# Nanobody substitutions against a Planomicrobium DUF1871 protein

The target was a DUF1871 domain-containing protein from Planomicrobium, possibly one domain of a longer chain. The site comprised loop residues Pro19 to Leu22, Gly25, Met26 and Gly60 to Pro64, plus helical residues Gln56 to Phe59 and Lys67.

Target sequence: MVNEEMNKQAGIIMEEWDPLALGGGMYSNPIIDVIEQLQLLDDPSGLAKQIQSIYQISFGIWIPLEKCVAVSYKLLALKFEAKNII

Starting nanobody (VHH), 125 residues: EVQLVESGGGLVQPGGSLRLSCAASGVTGSIAMAGWFRQAPGKGREFVATHSTSGGIGRTNYADSVKGRFTISRDNAGNSVYLQMNSLRAEDTAVYYCLFVLDFSPDGDDPEAYWGQGTQVTVSS

Here is the predicted structure of the unmutated complex.
């Protein structure tokens, strides 16, 4: 999967995640930042901490780390599929 | 049932001030975050300001476009949030929505978010 398709699918995952129950379209800026971190990180813990920090910067609220870990596994599964083009 | 009522919008000249109010009724739990978002014509809804009390620490956060001009505050004796808007510009013209987010579920399920009906702010000479 090329980076453009991975970014599109990651964006869909993060919009569906909706961790503050705000509805669609409310997370555009933090999602851009999460996708950038997904390029750089391969471990669920590290990515989860970045997701938590990104949403705190955007909304001033600390999403429980356990929720951030759960979504980071979904994102890394997508990244793993992109690396395994077979 | 939780209901949010916004007030304080209106027409104002550039450089003017408005104070938005949002009162919540029917709240039976803790409010983790209160805030303001806005939507200009033809654009998506954007973050303006939030006040969070998660973990007992009050935090405020502002969009870069409003820092130094807008101040969010909250009445701890009641379930109200306010937005003092100073030095208003034409670019601040939008429908302003208040938001309350209640505490996360113990099971890690979705929190409950409640939006106001919106109040129009128009900045024009």
């Amino acid at each position: 999967m090329v980076n453009e398709e991975m970014n599109k699918q990651a964006g869909i995952i993060m919009e569906e995640w909706d961790p503050l129950a705000l509805g669609g379209g409310m997370y555009s800026n933090p999602i851009i930042d999460v996708i950038e971190q997904l390029q750089l990180l391969d471990d669920p813990s590290g990515l989860a901490k970045q997701i938590q920090s990104i949403y705190q910067i955007s909304f001033g609220i600390w999403i429980p780390l356990e929720k951030c870990v759960a979504v980071s596994y979904k994102l890394l599964a997508l990244k793993f599929e992109a690396k395994n083009i077979i | 049932e939780v209901q949010l009522v916004e007030s304080g919008g209106g027409l104002v000249q550039p450089g003017g001030s408005l104070r938005l109010s949002c009162a919540a009724s029917g709240v039976t739990g803790s409010i983790a975050m209160a805030g303001w978002f806005r939507q200009a014509p033809g654009k998506g809804r954007e973050f303006v300001a939030t006040h969070s009390t998660s973990g007992g620490i009050g935090r405020t956060n502002y969009a870069d476009s409003v820092k130094g001009r807008f101040t969010i505050s909250r009445d701890n004796a009641g379930n109200s949030v306010y937005l003092q808007m100073n030095s208003l510009r034409a670019e601040d013209t939008a429908v302003y929505y208040c938001l309350f987010v209640l505490d996360f579920s113990p099971d890690g399920d979705d929190p409950e978010a409640y939006w106001g009906q919106g109040t129009q702010v128009t900045v024009s000479s």

Numbering runs sequentially along each chain, without an antibody numbering scheme. All structures and binding effects were computed, and would need confirming by experiment. Each candidate was built on the running best and compared with it.

## Ser54 to Gln and Arg59 to Trp

As for Ser54 to Gln and Arg59 to Trp, both in CDR2, the binder was predicted to bind far better. The starting design had no reliable placement on the target. Now Gln54 lay against target Ile61 and Trp62 and hydrogen-bonded to the Trp62 backbone. Trp59 rested on target Ile57 and Gly60 and hydrogen-bonded to the Ile57 backbone. Both side chains can combine packing with hydrogen bonding, which probably helped anchor the loop. The pair was carried forward.

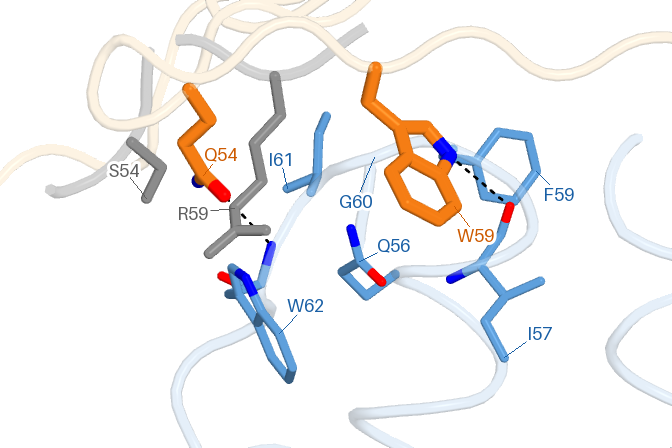
Arg59 to Trp and Ser54 to Gln near target Ile57, Gly60, Ile61 and Trp62, with old side chains gray, new ones orange and target residues blue. Only one of the repeated predictions is pictured each time, with dashes for its possible hydrogen bonds; only those that persist from model to model count as bonds in the text.

## Asp109 to Ser

The binder with Asp109 to Ser, in CDR3, was expected to bind about as avidly as the running best. Neither side chain touched the target consistently, so the charge seemed dispensable. Asp109 stayed.

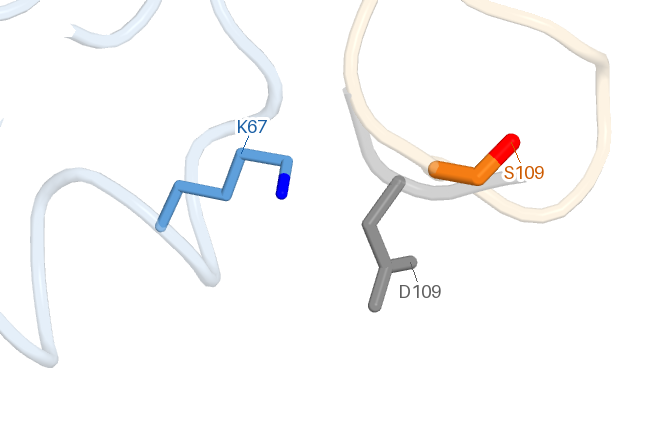
Asp109 to Ser, with target Lys67.

## Thr50 to Val

Once Thr50 to Val was made in CDR2, the modelled binder held the target far more tightly. Thr50 had hydrogen-bonded to the backbone of target Ser58. Valine, with a methyl in place of the hydroxyl, packed against target Phe59 instead, as did framework Phe47. Binder Ala32 and Val101 lost contact with target Ile61, but a nonpolar seat for the phenyl ring apparently outweighed the losses. Val50 was kept.

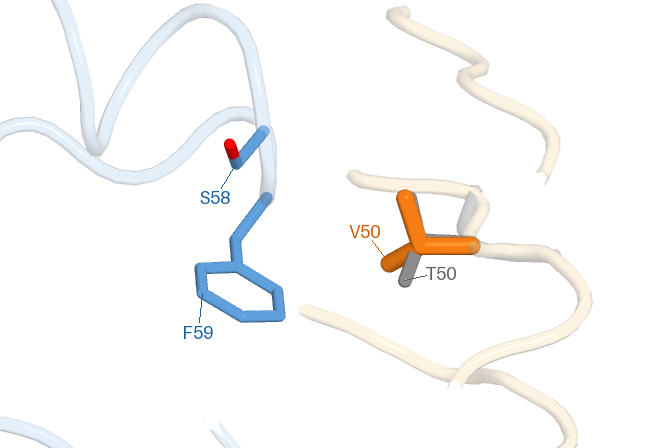
Thr50 to Val beside target Ser58 and Phe59.

## Met33 to Ala and Asp110 to Glu

For Met33 to Ala in CDR1 with Asp110 to Glu in CDR3, the computed call was about even. Met33 had touched target Phe59 and Ile61, whereas alanine reached only Ile61, joined there by binder Ala32 and Val101. Target Lys67 lost its salt bridge to Asp110 and its hydrogen bond to the binder's Gly108 backbone. Gains and losses may have cancelled, and neither substitution was retained.

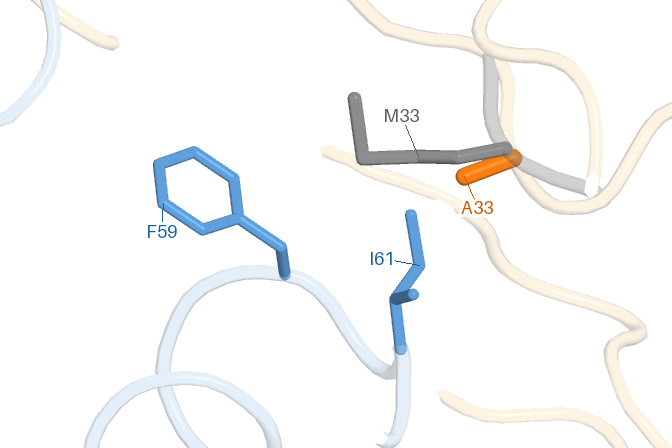
Met33 to Ala beside target Phe59 and Ile61.

## Ser30 to Pro

With Ser30 to Pro engineered into CDR1, the binder was predicted to be an essentially unchanged partner. Proline restricts the backbone, but neither residue made a lasting contact with the target. Ser30 remained.

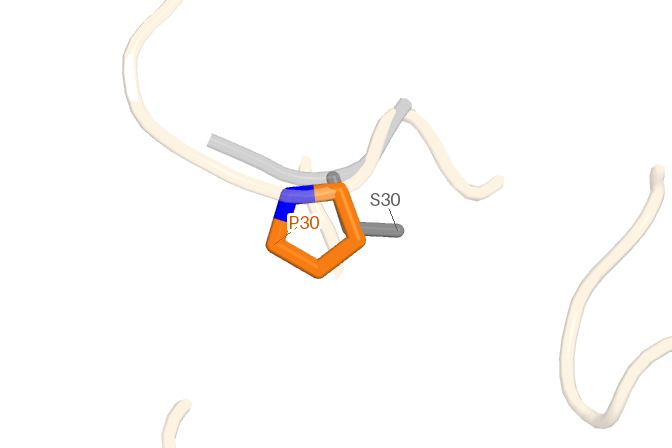
Ser30 to Pro, with no target residue near enough to draw.

## Met33 to Ala and Leu102 to Ala

As for Met33 to Ala with Leu102 to Ala, predicted binding stayed about the same. Ala33 again gave up target Phe59 while binder Ala32 and Val101 settled against target Ile61, suggesting that neighbours could compensate for the methionine. CDR3 position 102 had no stable contact before or after, although binder Ala113 gained one with target Leu22. The pair was set aside.

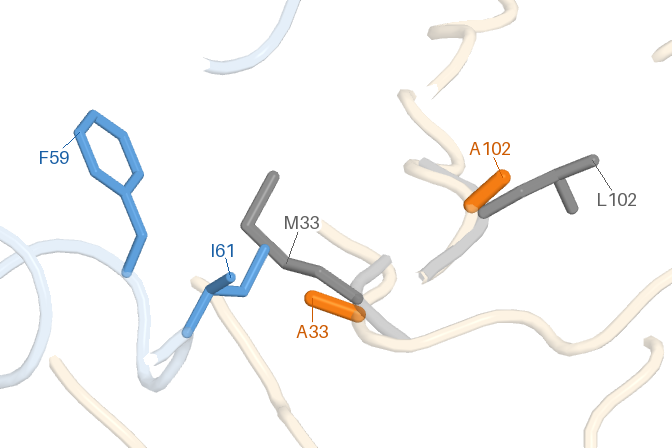
Met33 to Ala and Leu102 to Ala, with target Phe59 and Ile61.

## Ser52 to Asn

The binder with Ser52 to Asn, in CDR2, was expected to bind far less avidly than the running best. Ser52 had sat against target Gly60 and hydrogen-bonded to its backbone. With asparagine, the binder could no longer be placed reliably. Glycine lets a partner approach closely, and the larger amide probably did not fit. Ser52 stayed.

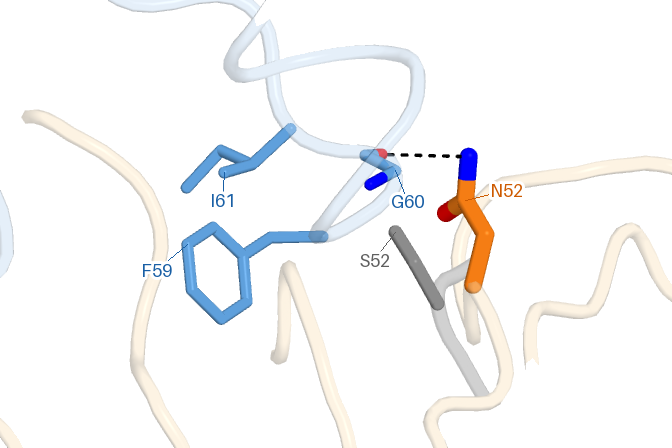
Ser52 to Asn near target Phe59, Gly60 and Ile61.

## Trp59 to Ser

Once Trp59 to Ser was made, the modelled binder held the target far more loosely. The indole had covered target Ile57 and Gly60 and hydrogen-bonded to the Ile57 backbone, whereas serine only grazed Gly60. It was presumably too short to do either job, and Trp59 remained.

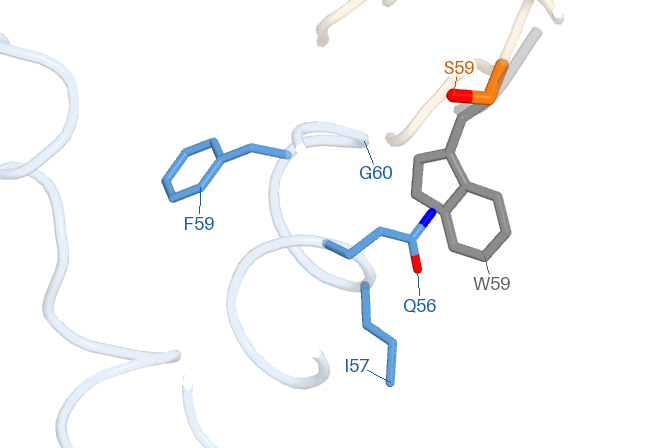
Trp59 to Ser near target Gln56, Ile57, Phe59 and Gly60.

## Ala32 to Leu and Met33 to Ala

For Ala32 to Leu with Met33 to Ala, both in CDR1, the computed call was worse. Leu32 pressed on target Ile61, which Ala32 had only brushed, and binder Val101 also reached it. However, Ala33 lost target Phe59, and binder Phe104 lost target Leu20, Ile61 and Ile63. The leucine may have crowded out that CDR3 ring. The pair was dropped.

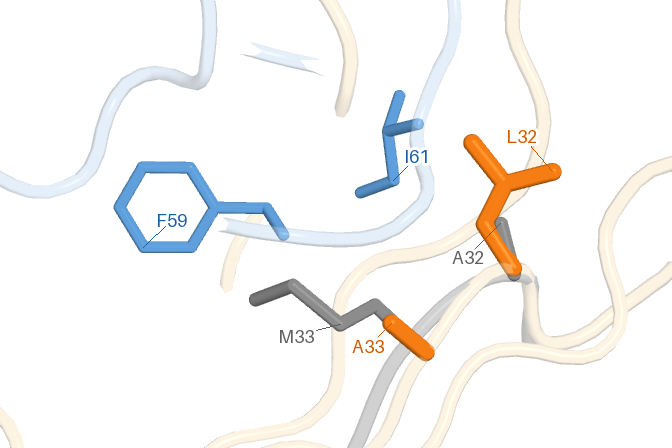
Ala32 to Leu and Met33 to Ala beside target Phe59 and Ile61.

## Gln54 to Lys

With Gln54 to Lys engineered in, the binder was predicted to be a far looser partner. Lysine merely skimmed target Gly60 and Trp62, losing the glutamine's packing and its hydrogen bond to the Trp62 backbone. Binder Gly55 gained a backbone hydrogen bond to target Gly60, and Trp59 met target Phe59 but lost its bond to target Ile57. Binder Phe47 and Val50 both left Phe59. A charged amine apparently could not replace the neutral amide, and Gln54 stayed.

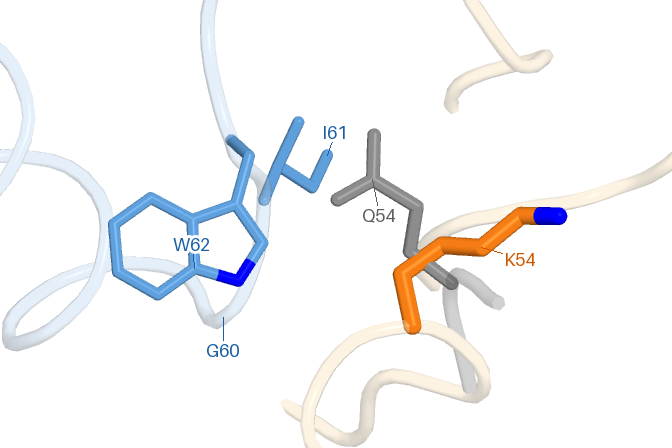
Gln54 to Lys beside target Gly60, Ile61 and Trp62.

## Phe104 to Tyr

As for Phe104 to Tyr, in CDR3, the binder was predicted to bind about as well as before. Both rings packed among target Leu20, Ile61, Ile63, Pro64 and Lys67. The tyrosine hydrogen-bonded to the target's Pro19 backbone too, perhaps only repaying the cost of taking its hydroxyl out of water. Phe104 remained.

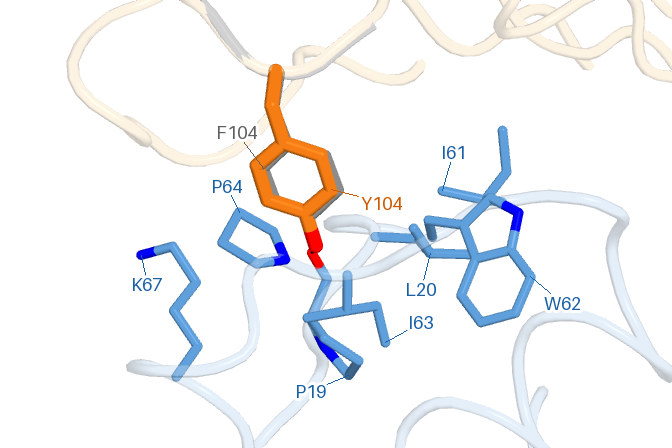
Phe104 to Tyr among target Pro19, Leu20, Ile61, Ile63, Pro64 and Lys67.

## Met33 to Ala and Leu99 to Phe

The binder with Met33 to Ala and Leu99 to Phe was expected to bind more avidly than the running best. In CDR3, Phe99 took over the leucine's contact with target Leu22. Ala33 kept target Ile61 and released Phe59, while binder Ala32 gained Ile61 and Val101 gained both Leu22 and Ile61. A larger ring and a smaller residue at 33 may have fitted this nonpolar surface better together, but neither was tried alone. Both were carried forward.

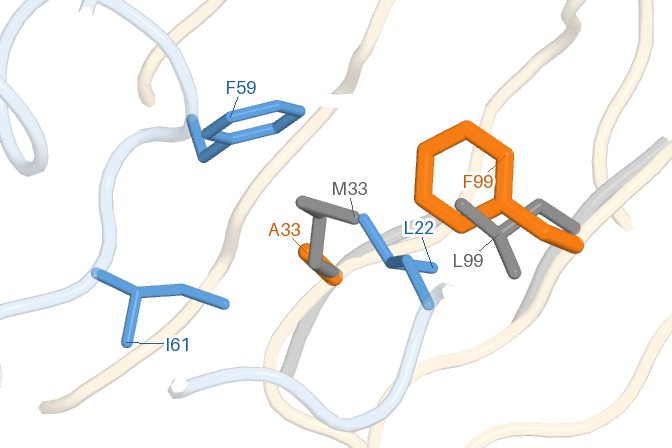
Met33 to Ala and Leu99 to Phe, with target Leu22, Phe59 and Ile61.

## Ala32 to Leu

Once Ala32 to Leu was made by itself, the modelled binder held the target more loosely. Leucine touched target Ile61, as alanine already had. Binder Trp59 lost a hydrogen bond to the target's Gln56 backbone, framework Asn61 stopped packing against target Ser58, and binder Val101 left target Leu22. As in the earlier pairing, the added bulk seemed to disturb other contacts. Ala32 stayed.

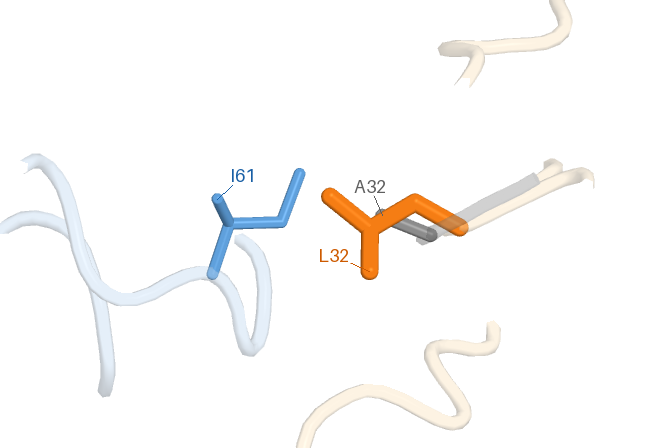
Ala32 to Leu beside target Ile61.

## Ser30 to Pro and Asp110 to Glu

For Ser30 to Pro with Asp110 to Glu, the computed call was little difference. Position 30 still made no steady contact, and the longer acid again lost the salt bridge to target Lys67. The binder's Asp109 backbone hydrogen-bonded to that lysine, while its Val101 and Pro111 reached target Leu20 and Pro19 respectively, possibly compensating. Neither substitution was kept.

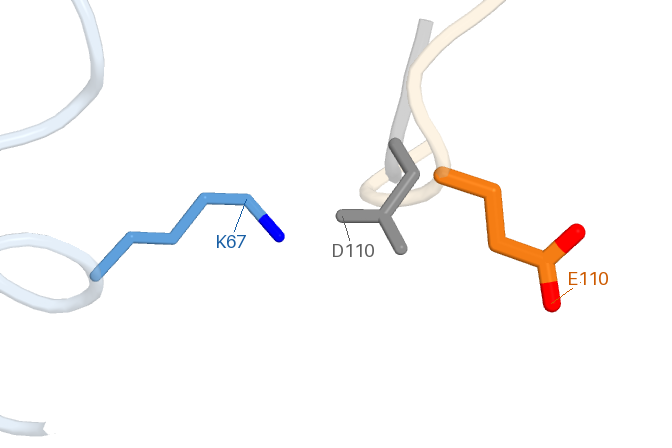
Asp110 to Glu, with target Lys67.

## Gly58 to Ser and Asp110 to Glu

With Gly58 to Ser in CDR2 and Asp110 to Glu engineered in, the binder was predicted to be much the same partner. Binder position 58 did not engage the target in either form. The salt bridge to target Lys67 disappeared again, and only a contact between binder Pro111 and target Pro19 was gained, suggesting that the bridge contributed little. The running best stood.

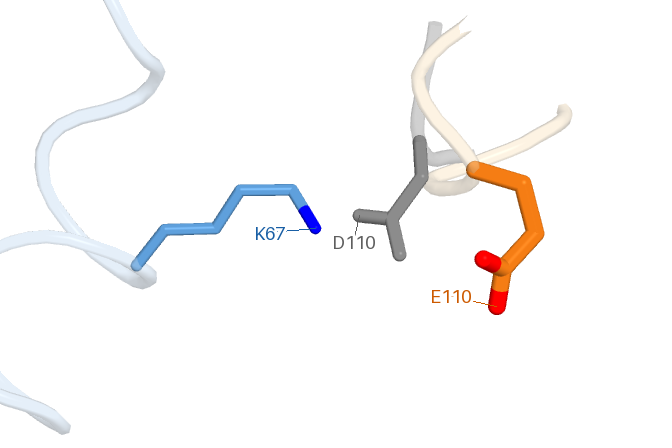
Asp110 to Glu near target Lys67.

## Ser52 to Thr and Phe104 to Leu

As for Ser52 to Thr with Phe104 to Leu, the binder was predicted to bind far worse. It had no reliable placement, in contrast to Ser52's close fit on target Gly60 and Phe104's broad packing around target Ile61 and Ile63. Threonine's methyl may have crowded the glycine, or leucine may have underfilled the ring's space. The effects could not be separated, and both were discarded.

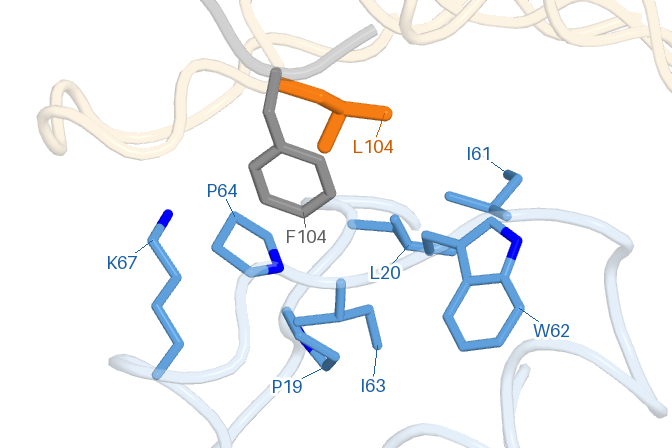
Phe104 to Leu among target Leu20, Ile61, Ile63, Pro64 and Lys67.

## Trp59 to Asn and Phe104 to Trp

The binder with Trp59 to Asn and Phe104 to Trp was expected to bind far less avidly than the running best. Asn59 only brushed target Gln56, giving up hydrogen bonds to the Gln56 and Ile57 backbones and packing on Ile57 and Gly60. Trp104 kept the phenylalanine's partners, and the binder's Asp109 backbone gained a hydrogen bond to target Lys67. The earlier serine result made position 59 the likelier cause, though Trp104 was never tested alone. Neither was kept.

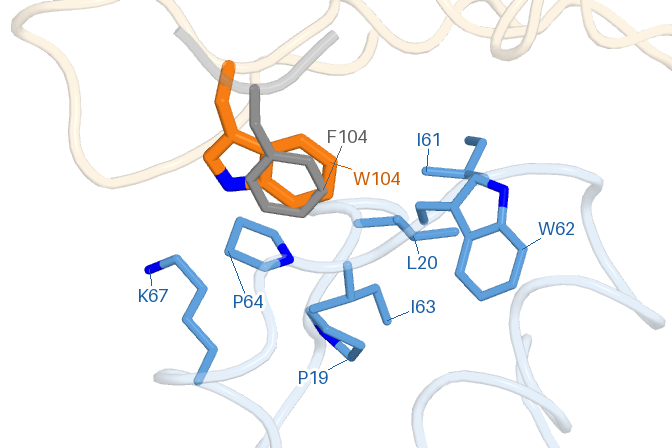
Phe104 to Trp among target Leu20, Ile61, Ile63, Pro64 and Lys67.

## What the predictions favored

The best design combined Met33 to Ala, Thr50 to Val, Ser54 to Gln, Arg59 to Trp and Leu99 to Phe. It had a confidently modelled interface and was predicted to bind far better than the start.

Final sequence: EVQLVESGGGLVQPGGSLRLSCAASGVTGSIAAAGWFRQAPGKGREFVAVHSTQGGIGWTNYADSVKGRFTISRDNAGNSVYLQMNSLRAEDTAVYYCFFVLDFSPDGDDPEAYWGQGTQVTVSS

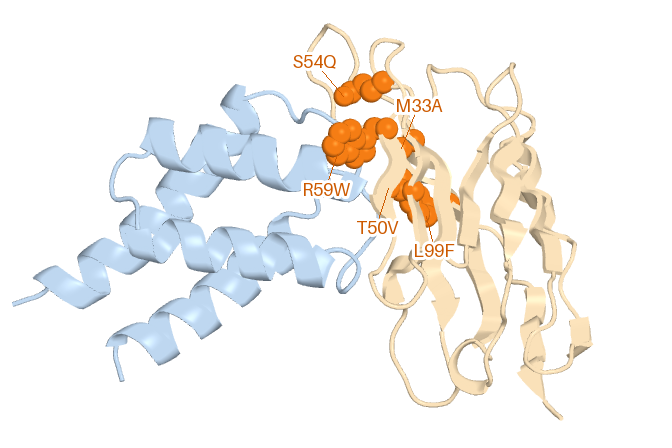
The final complex, with the target pale blue, the binder pale orange and side chains that differ from the start as orange spheres.

The predictions favored a binder that covered the target's nonpolar side chains and hydrogen-bonded to its exposed backbone. In CDR2, that meant a small Ser52 at target Gly60, a neutral Gln54 at target Trp62 and a large Trp59 over target Ile57. Target Phe59 suited nonpolar Val50, alongside framework Phe37 and Phe47. Target Leu22 was covered by binder Phe99, Val101, Ala113 and Trp115, with Phe99 favored in combination with Ala33. The patch around target Leu20, Ile61 and Ile63 accepted phenylalanine or tyrosine at binder position 104.

The predictions argued against extra bulk at binder positions 32 and 52, lysine at 54 and small polar residues at 59. Substitutions tried at binder positions 30, 58, 102 and 109 made little computed difference, as did giving up the salt bridge to target Lys67.